# Side-chain changes in a nanobody against a response regulatory domain

The target is a response regulatory domain-containing protein from unclassified Candidatus Aminicenantes: MWPRTTFQPEKQVASSLSGKGWKILVVEDEAIIAMDIQSILNKIGFAQAEVVHTGEESIQKVASGRPHLVLMDIKLKGKLDGIQAAQEIFHQYNVPVIYITAFGDEGTLKRANGTARYGFITKPFEETDLQSTIQNALHKAYI

The starting nanobody: QVQLQESGGGLVQAGGSLRLSCAASGNTSRIRVMGWYRQAPGKEREFVAAINLVGIPNYADSVKGRFTISRDNAKNTVYLQMNSLKPEDTAVYYCASRFESYWGQGTQVTVSS

Backbone model:
């Protein structure tokens, strides 16, 4: 019903995708950044995203929570960085991952290779950057 | 283009209380979450508390039940009420918004035993 009857340019696709049943997991070890992401997601129509703080936790939460999309900070504390965690998540569960990167992380992004196909967001980010990247990723993965 | 100014630090005995304030000025329209980090000498900065625009807080486990964060959106100000202070709470307390973008100058809190 939603996509077939209301598909329009990007803005209206966003409305038809807005938060209804989409589960987003945020992987970010800095609490203020994670809360900022959650605030943006709520404003653009997504339900309160779950947050975990390590790559290891992200794999566990994907297995149990079955999110449709993961927002993954590349630099994480712990044994796994965000690229390693994302590769495992995609390999085992086929869940799309959007990377959150610091400015100038080009060399690190090369390691992401095929798992970066759903995009990345450079910190500091704006509401529109997050919205458009998520909408494109969901469209690519599920539509 | 955002300035964060902390105040309210000082010396207090263990078991005592302090209230910190952080006022934001400048282009505050991009500020959704405000909060506090602290850094003791020789240690990494650690998260203390943050609060979003609608007043939902988040606390580090080490301060939960003792500290209360609140905000006054009309004044673009957040407050940290610190009760039952312990010597391990001794640190410079920094106001922050969007960790990578906006930090205050810090205010010293010293808890004597």
């Amino acid at each position: 019903m939603w996509p077939r009857t209301t598909f329009q340019p990007e803005k209206q696709v966003a409305s038809s995708l807005s938060g209804k049943g989409w589960k987003i997991l945020v992987v970010e070890d800095e609490a203020i950044i994670a809360m900022d992401i959650q605030s943006i997601l709520n404003k653009i129509g997504f339900a309160q995203a779950e947050v975990v703080h390590t790559g290891e936790e992200s794999i566990q939460k994907v297995a149990s929570g079955r999110p449709h999309l993961v927002l993954m900070d590349i630099k994480l504390k712990g044994k796994l960085d965000g690229i390693q965690a994302a590769q495992e998540i995609f390999h085992q569960y086929n869940v799309p991952v959007i990377y959150i990167t610091a400015f100038g992380d080009e060399g690190t992004l090369k390691r992401a290779n095929g798992t970066a196909r759903y995009g990345f967001i450079t910190k500091p980010f704006e509401e529109t950057d997050l919205q458009s990247t998520i909408q494109n990723a969901l469209h690519k993965a599920y539509i | 283009q955002v300035q964060l100014q902390e105040s309210g630090g000082g010396l207090v005995q263990a078991g005592g209380s302090l209230r910190l304030s952080c006022a934001a000025s400048g282009n505050t329209s991009r500020i959704r979450v405000m909060g506090w980090y602290r850094q003791a000498p020789g240690k990494e900065r650690e998260f203390v508390a943050a609060i979003n625009l609608v007043g939902i807080p988040n606390y580090a486990d080490s301060v939960k039940g003792r500290f209360t964060i609140s905000r006054d959106n009309a004044k673009n100000t957040v407050y940290l009420q610190m009760n039952s202070l312990k010597p391990e709470d001794t640190a410079v307390y920094y106001c922050a918004s969007r960790f990578e973008s906006y930090w205050g100058q810090g205010t010293q809190v010293t808890v004597s035993s």

The site combines a helical stretch of the target, from Ala31 to Lys43, with loop residues Glu30 and Lys123 through Glu126. Numbering runs sequentially along each chain, with no antibody scheme. All structures and binding effects here are computed, and none has been tested experimentally.

## Variant 1

Q: How is binding affected by Ile51Val/Phe99Glu?

A: It isn't, really, in the prediction, so the starting design stays. In CDR2, Val51 grazes the target's Met35 as isoleucine does. In CDR3, Glu99 gives up phenylalanine's packing against the target's Glu30 and Ile33. A new salt bridge from framework Arg45 to that same Glu30 may compensate.

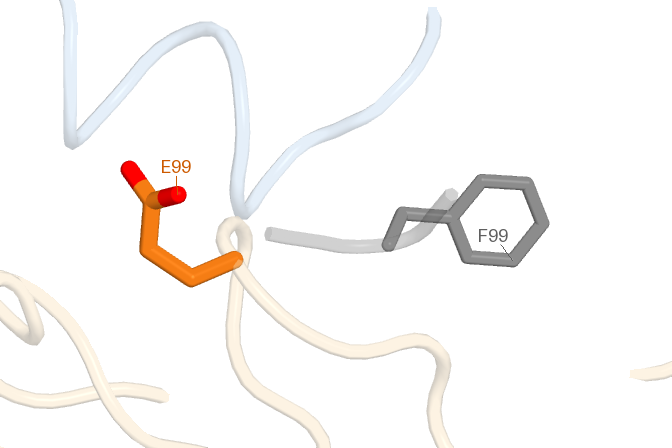
Phe99Glu, with the old binder laid onto the new pose, the old side chain gray and the new orange; target residues, blue in these close-ups, are too distant to appear. Only one of the repeated predictions is pictured each time, with dashes for its possible hydrogen bonds; a bond that most other predictions lack is treated as absent in the text.

## Variant 2

Q: Would switching to Val33Asn/Ser97Phe improve on the best design so far?

A: No, it is a large predicted setback. Val33 in CDR1 rests against the target's Met35 and Asp36, while Ser97 in CDR3 just brushes its Ile32. The variant has no reliable pose, so lost nonpolar packing and crowding by the ring are only possible causes.

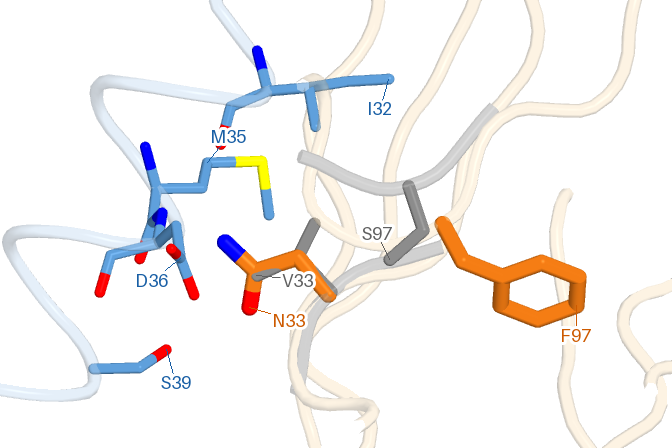
Val33Asn/Ser97Phe laid onto the earlier pose, with target Ile32, Met35, Asp36 and Ser39.

## Variant 3

Q: Is binding diminished in the Arg32His/Ala50Tyr variant?

A: Yes, it is predicted to be greatly diminished, and no dependable complex emerges. Arg32 in CDR1 forms a salt bridge with the target's Asp36 and lies against its Ser39 and Ile40. Histidine is shorter and mostly neutral. Tyrosine may also be too large where CDR2's Ala50 meets the target's Met35.

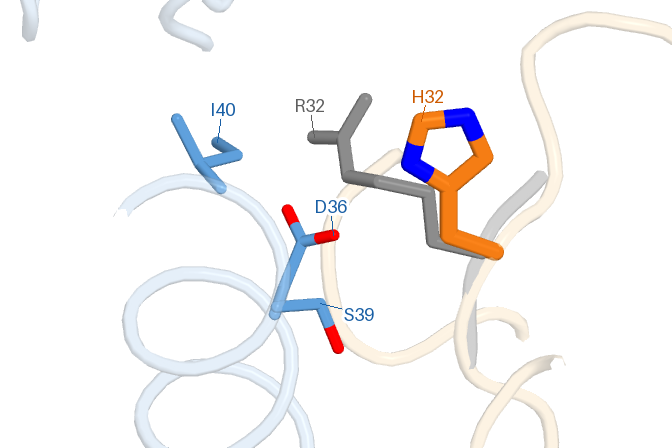
Arg32His laid onto the earlier pose, with target Asp36, Ser39 and Ile40.

## Variant 4

Q: Is the Arg30Lys/Gly35Asp variant a stronger binder?

A: No, it is predicted to be much weaker, with an uncertain placement. Lysine keeps the charge that CDR1's Arg30 offers the target's Glu126. Aspartate looks more disruptive, since it adds bulk and charge where the binder's Gly35 skims the target's nonpolar Ile32.

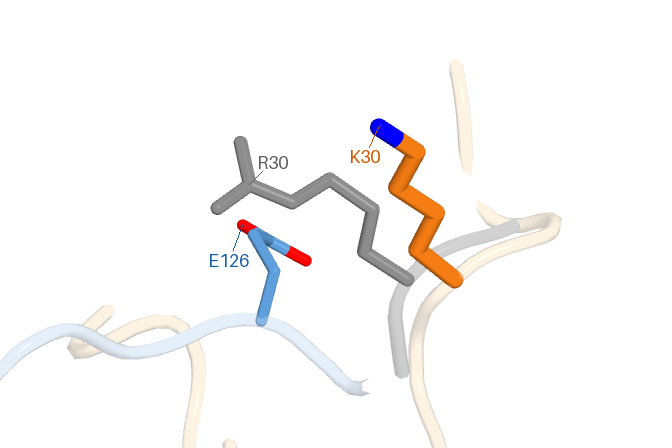
Arg30Lys laid onto the earlier pose, with target Glu126.

## Variant 5

Q: Is the nanobody a worse binder after Arg32His/Val33Ile?

A: Yes, it is expected to bind far worse, and it finds no convincing pose. Histidine again replaces the arginine paired with the target's Asp36, while isoleucine enlarges the valine beside the target's Met35. Histidine is common to two poor variants, but neither isolates it.

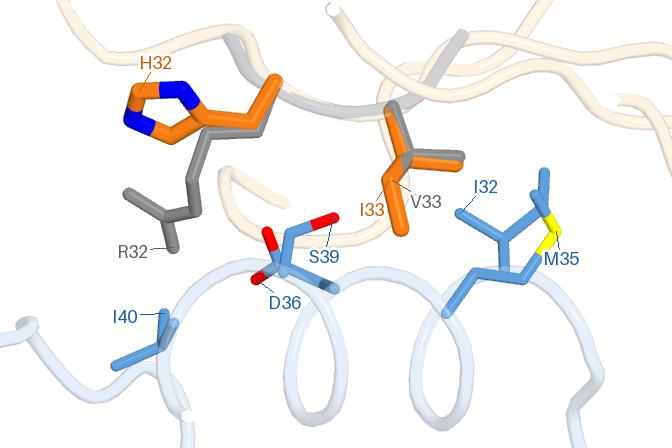
Arg32His/Val33Ile laid onto the earlier pose, with target Ile32, Met35, Asp36, Ser39 and Ile40.

## Variant 6

Q: Would the Val33His/Ser101Phe variant bind more weakly or more strongly?

A: Far more weakly, by prediction, with no trustworthy pose. One ring replaces the valine against the target's Met35 and Asp36, and another replaces a CDR3 serine near its Pro124. Valine's size and shape may suit position 33 closely, though each replacement comes with a second change.

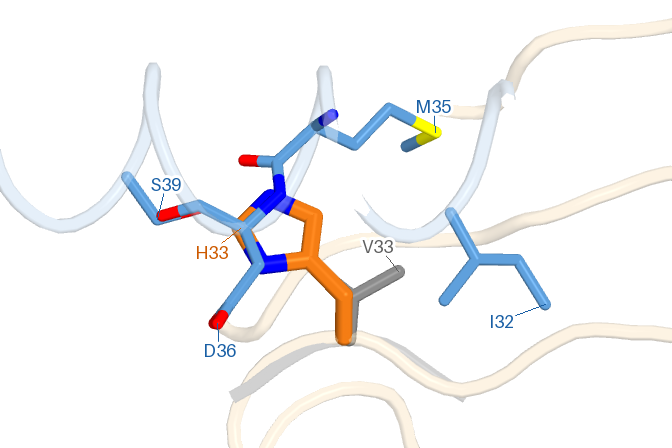
Val33His laid onto the earlier pose, with target Ile32, Met35, Asp36 and Ser39.

## Variant 7

Q: How is binding affected by Arg30Tyr/Arg98His?

A: Positively, in the prediction, and this becomes the best design so far. Both arginines give up salt bridges to the target's Glu126. Tyr30 makes no lasting contact, while His98 in CDR3 settles against the target's Asp36.

The binder's Arg32 takes over Arg98's hydrogen bond to the target's Phe125 backbone, and its Val33 gains contact with the target's Ile32. This rearrangement may outweigh the lost bridges and some lost packing elsewhere.

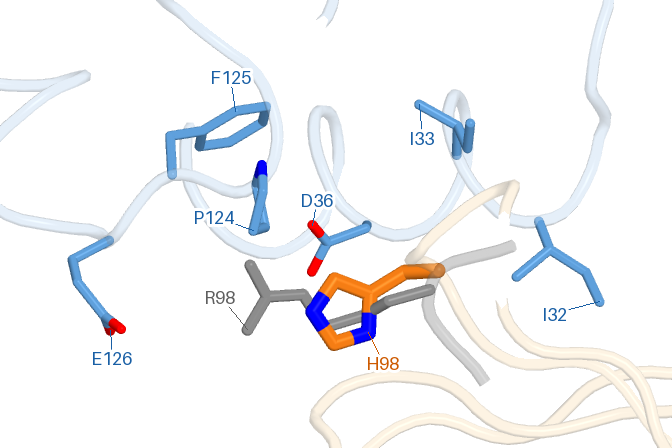
Arg98His, with target Ile32, Ile33, Asp36, Pro124, Phe125 and Glu126.

## Variant 8

Q: Would adopting Ile51Trp/Asn52Trp improve on the best design so far?

A: No, the model indicates a major setback. In CDR2, Trp51 makes no consistent contact. Trp52 lies against the target's Met35 and Ser39 but loses asparagine's hydrogen bond to that serine. The binder's Arg32 and Val33 also lose packing, suggesting that the added bulk disturbs the neighboring loop.

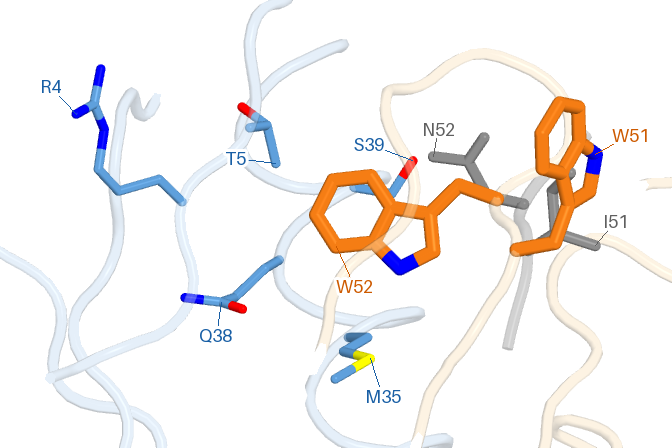
Ile51Trp/Asn52Trp, with target Arg4, Thr5, Met35, Gln38 and Ser39.

## Variant 9

Q: Is binding diminished in the Arg32Leu/Pro57Thr variant?

A: No, predicted binding is enhanced, and both changes are carried forward. Arginine's bonds to the target's Asp36 and Phe125 disappear, and Leu32 instead nestles against the target's Ser39, Ile40 and Lys43. Isoleucine and the lysine's hydrocarbon stem plausibly suit a nonpolar partner.

The binder's Phe99 gains packing against the target's Ile33 and a backbone hydrogen bond to its Asp36. Thr57 in CDR2 loses proline's faint contact with the target's Met35, but could contribute through loop shape.

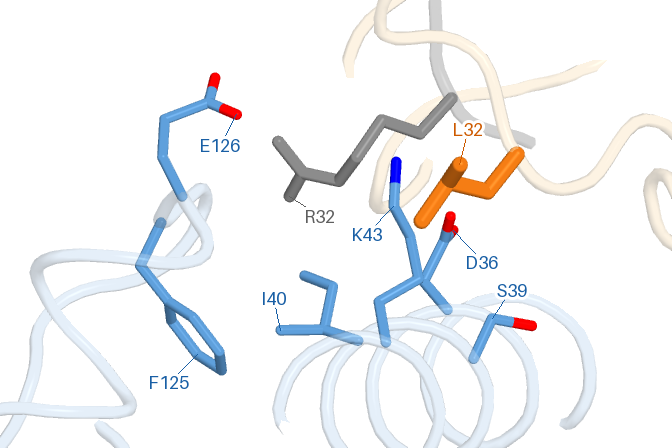
Arg32Leu, with target Asp36, Ser39, Ile40, Lys43, Phe125 and Glu126.

## Variant 10

Q: Is the Gly35Ser/Ala96Pro variant a stronger binder?

A: No, its predicted binding is much weaker and its pose unresolved. Both original residues lightly touch the target's Ile32. Even serine may crowd that spot, and proline could distort the backbone entering CDR3.

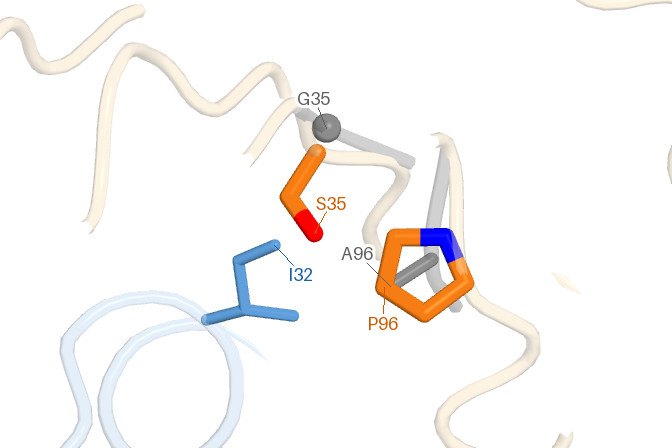
Gly35Ser/Ala96Pro laid onto the earlier pose, with target Ile32.

## Variant 11

Q: Is the nanobody a worse binder after Gly35Ile/Phe99Leu?

A: Yes, it is modeled to bind far worse. In the best design so far, Phe99 fits among the target's Ile33, Asp36, Ile37, Ile40, Lys123, Pro124 and Phe125. Leu99 keeps only the Asp36 packing.

Ile35 merely grazes the target's Ile32, the pose shifts, and framework Tyr37 loses its hold on the target's Glu30 and Ile32. Leucine may underfill the ring's space, or isoleucine may push the binder aside.

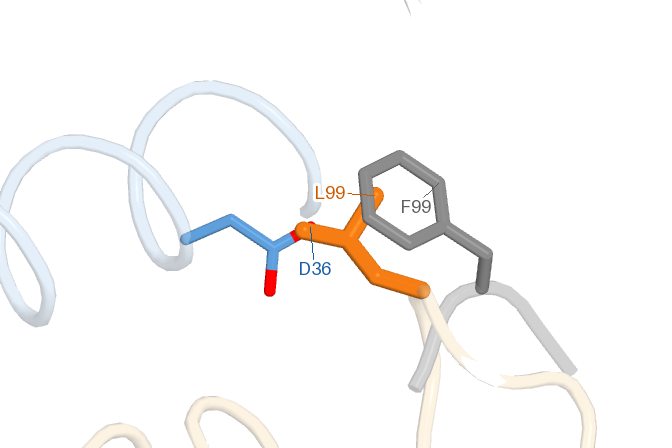
Phe99Leu, with the old binder laid onto the new pose, beside target Asp36.

## Variant 12

Q: Would the Leu32Gln/Ala50Arg variant bind more weakly or more strongly?

A: Much more weakly, the prediction suggests, and no credible pose results. Glutamine brings a polar amide to leucine's place by the target's Ile40. Arginine puts a long, charged chain where alanine meets the target's Ile32 and Met35. As with tyrosine, position 50 may lack room.

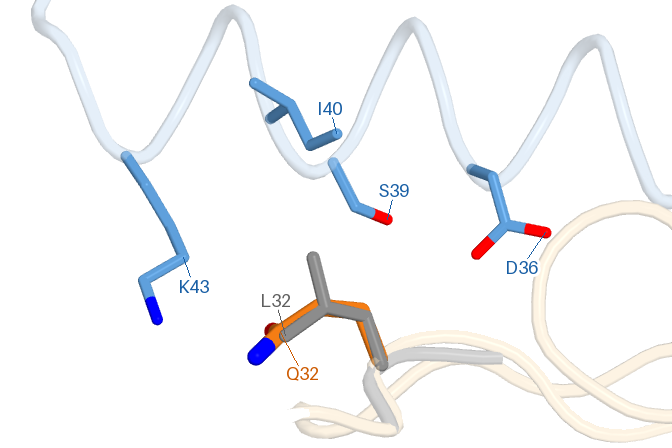
Leu32Gln laid onto the earlier pose, with target Asp36, Ser39, Ile40 and Lys43.

## Variant 13

Q: How is binding affected by Tyr30Arg/Phe99Tyr?

A: Very negatively, in the prediction, with no settled pose. Arginine returns near the target's Glu126, a pairing the starting design accommodates. Suspicion therefore falls on Tyr99, whose hydroxyl may fit poorly among the target's Ile37, Ile40 and Phe125.

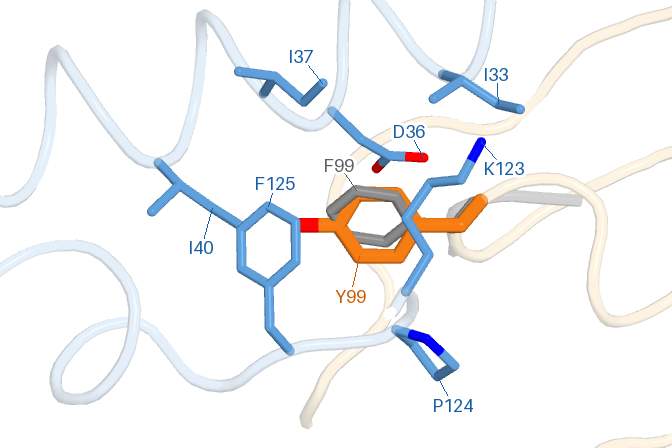
Phe99Tyr, with target Ile33, Asp36, Ile37, Ile40, Lys123, Pro124 and Phe125.

## Variant 14

Q: Would moving to Tyr30Arg/Glu100Leu improve on the best design so far?

A: Yes, it is a predicted improvement, and both changes are kept. Arg30 restores the salt bridge to the target's Glu126, which tyrosine hardly reaches. Glu100 in CDR3, originally paired with the target's Lys123, by now sits near the like-charged target Glu30.

Leucine removes that likely repulsion, keeps the packing against the target's Glu30 and Ile33, and adds its Ile32. Either change, or both, could account for the gain.

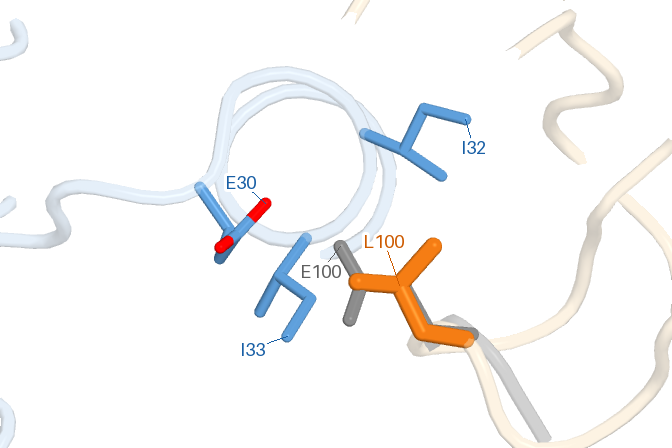
Glu100Leu, with target Glu30, Ile32 and Ile33.

## Variant 15

Q: Is binding diminished in the His98Ile/Phe99Tyr variant?

A: Yes, sharply so in the model. His98 now rests on the target's Pro124, which Ile98 only brushes. Tyr99 keeps much of phenylalanine's contact but loses the target's Ile37 and Ile40, consistent with the hydroxyl preventing a snug fit. The binder's Arg30 and Leu32 lose some packing too.

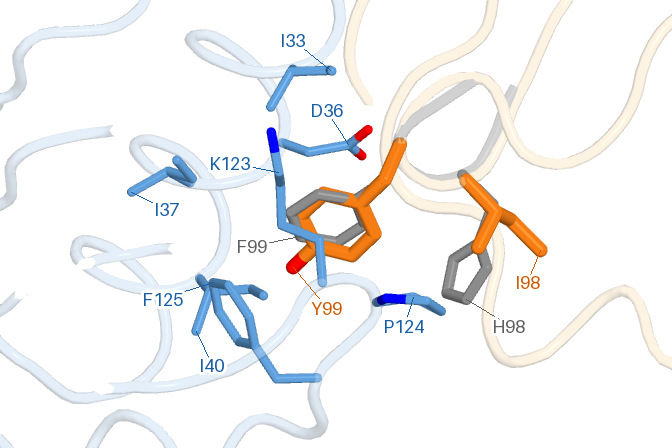
His98Ile/Phe99Tyr, with target Ile33, Asp36, Ile37, Ile40, Lys123, Pro124 and Phe125.

## Variant 16

Q: Is the Phe99Tyr/Leu100Phe variant a stronger binder?

A: No, it is computed to be far weaker, and its placement is unreliable. Phe100 may be too bulky for leucine's spot against the target's Glu30, Ile32 and Ile33. Tyr99 now appears in three poor variants with different partners, which implicates it without proving it responsible.

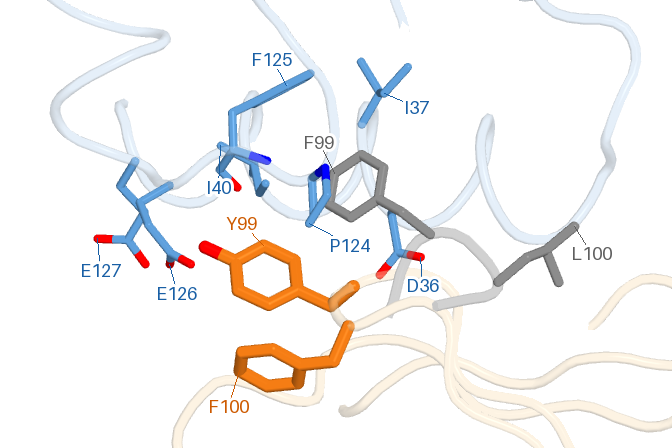
Phe99Tyr/Leu100Phe laid onto the earlier pose, with target Asp36, Ile37, Ile40, Pro124, Phe125, Glu126 and Glu127.

## What the target wants

The best design overall is variant 14, which differs from the start by Arg32Leu/Pro57Thr/Arg98His/Glu100Leu. It has a confidently modeled interface and is predicted to bind far better than the starting nanobody.

Its sequence: QVQLQESGGGLVQAGGSLRLSCAASGNTSRILVMGWYRQAPGKEREFVAAINLVGITNYADSVKGRFTISRDNAKNTVYLQMNSLKPEDTAVYYCASHFLSYWGQGTQVTVSS

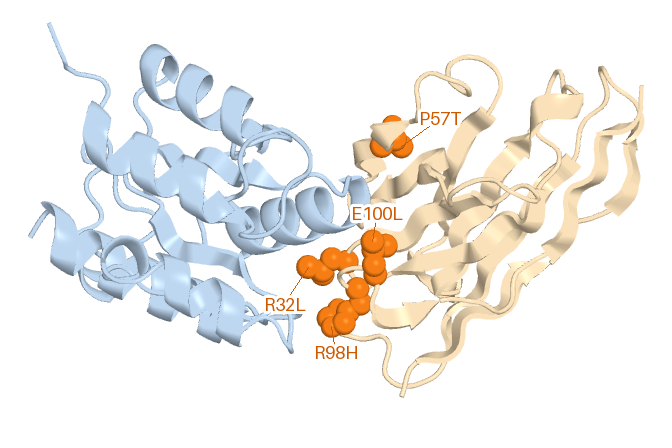
The final complex, with the target pale blue, the binder pale orange and side chains that differ from the start as orange spheres.

The predictions favor closely fitted nonpolar side chains along the target's helix. At the center, binder Phe99 lies between the target's Ile33, Ile37 and Ile40 and its Lys123 to Phe125 loop. Its loss is tolerated in the starting design, where it touches less, but every later variant replacing it fares much worse.

Around it, the favored binder has Leu32 against the target's Ile40 and Lys43, Leu100 against its Ile32 and Ile33, and His98 against its Pro124. Compact Val33 and Ala50 cover the target's Ile32 and Met35, and framework Tyr37 and Phe47 also meet that isoleucine. Binder Tyr37 hydrogen bonds to the target's Glu30 and Arg30 pairs with its Glu126, although designs can improve while losing salt bridges.

With the caveat that every change is tried in a pair, the predictions argue against any side chain at binder position 35, replacing Val33, bulk at positions 50 to 52, a hydroxyl on the Phe99 ring, and negative charge beside the target's Glu30.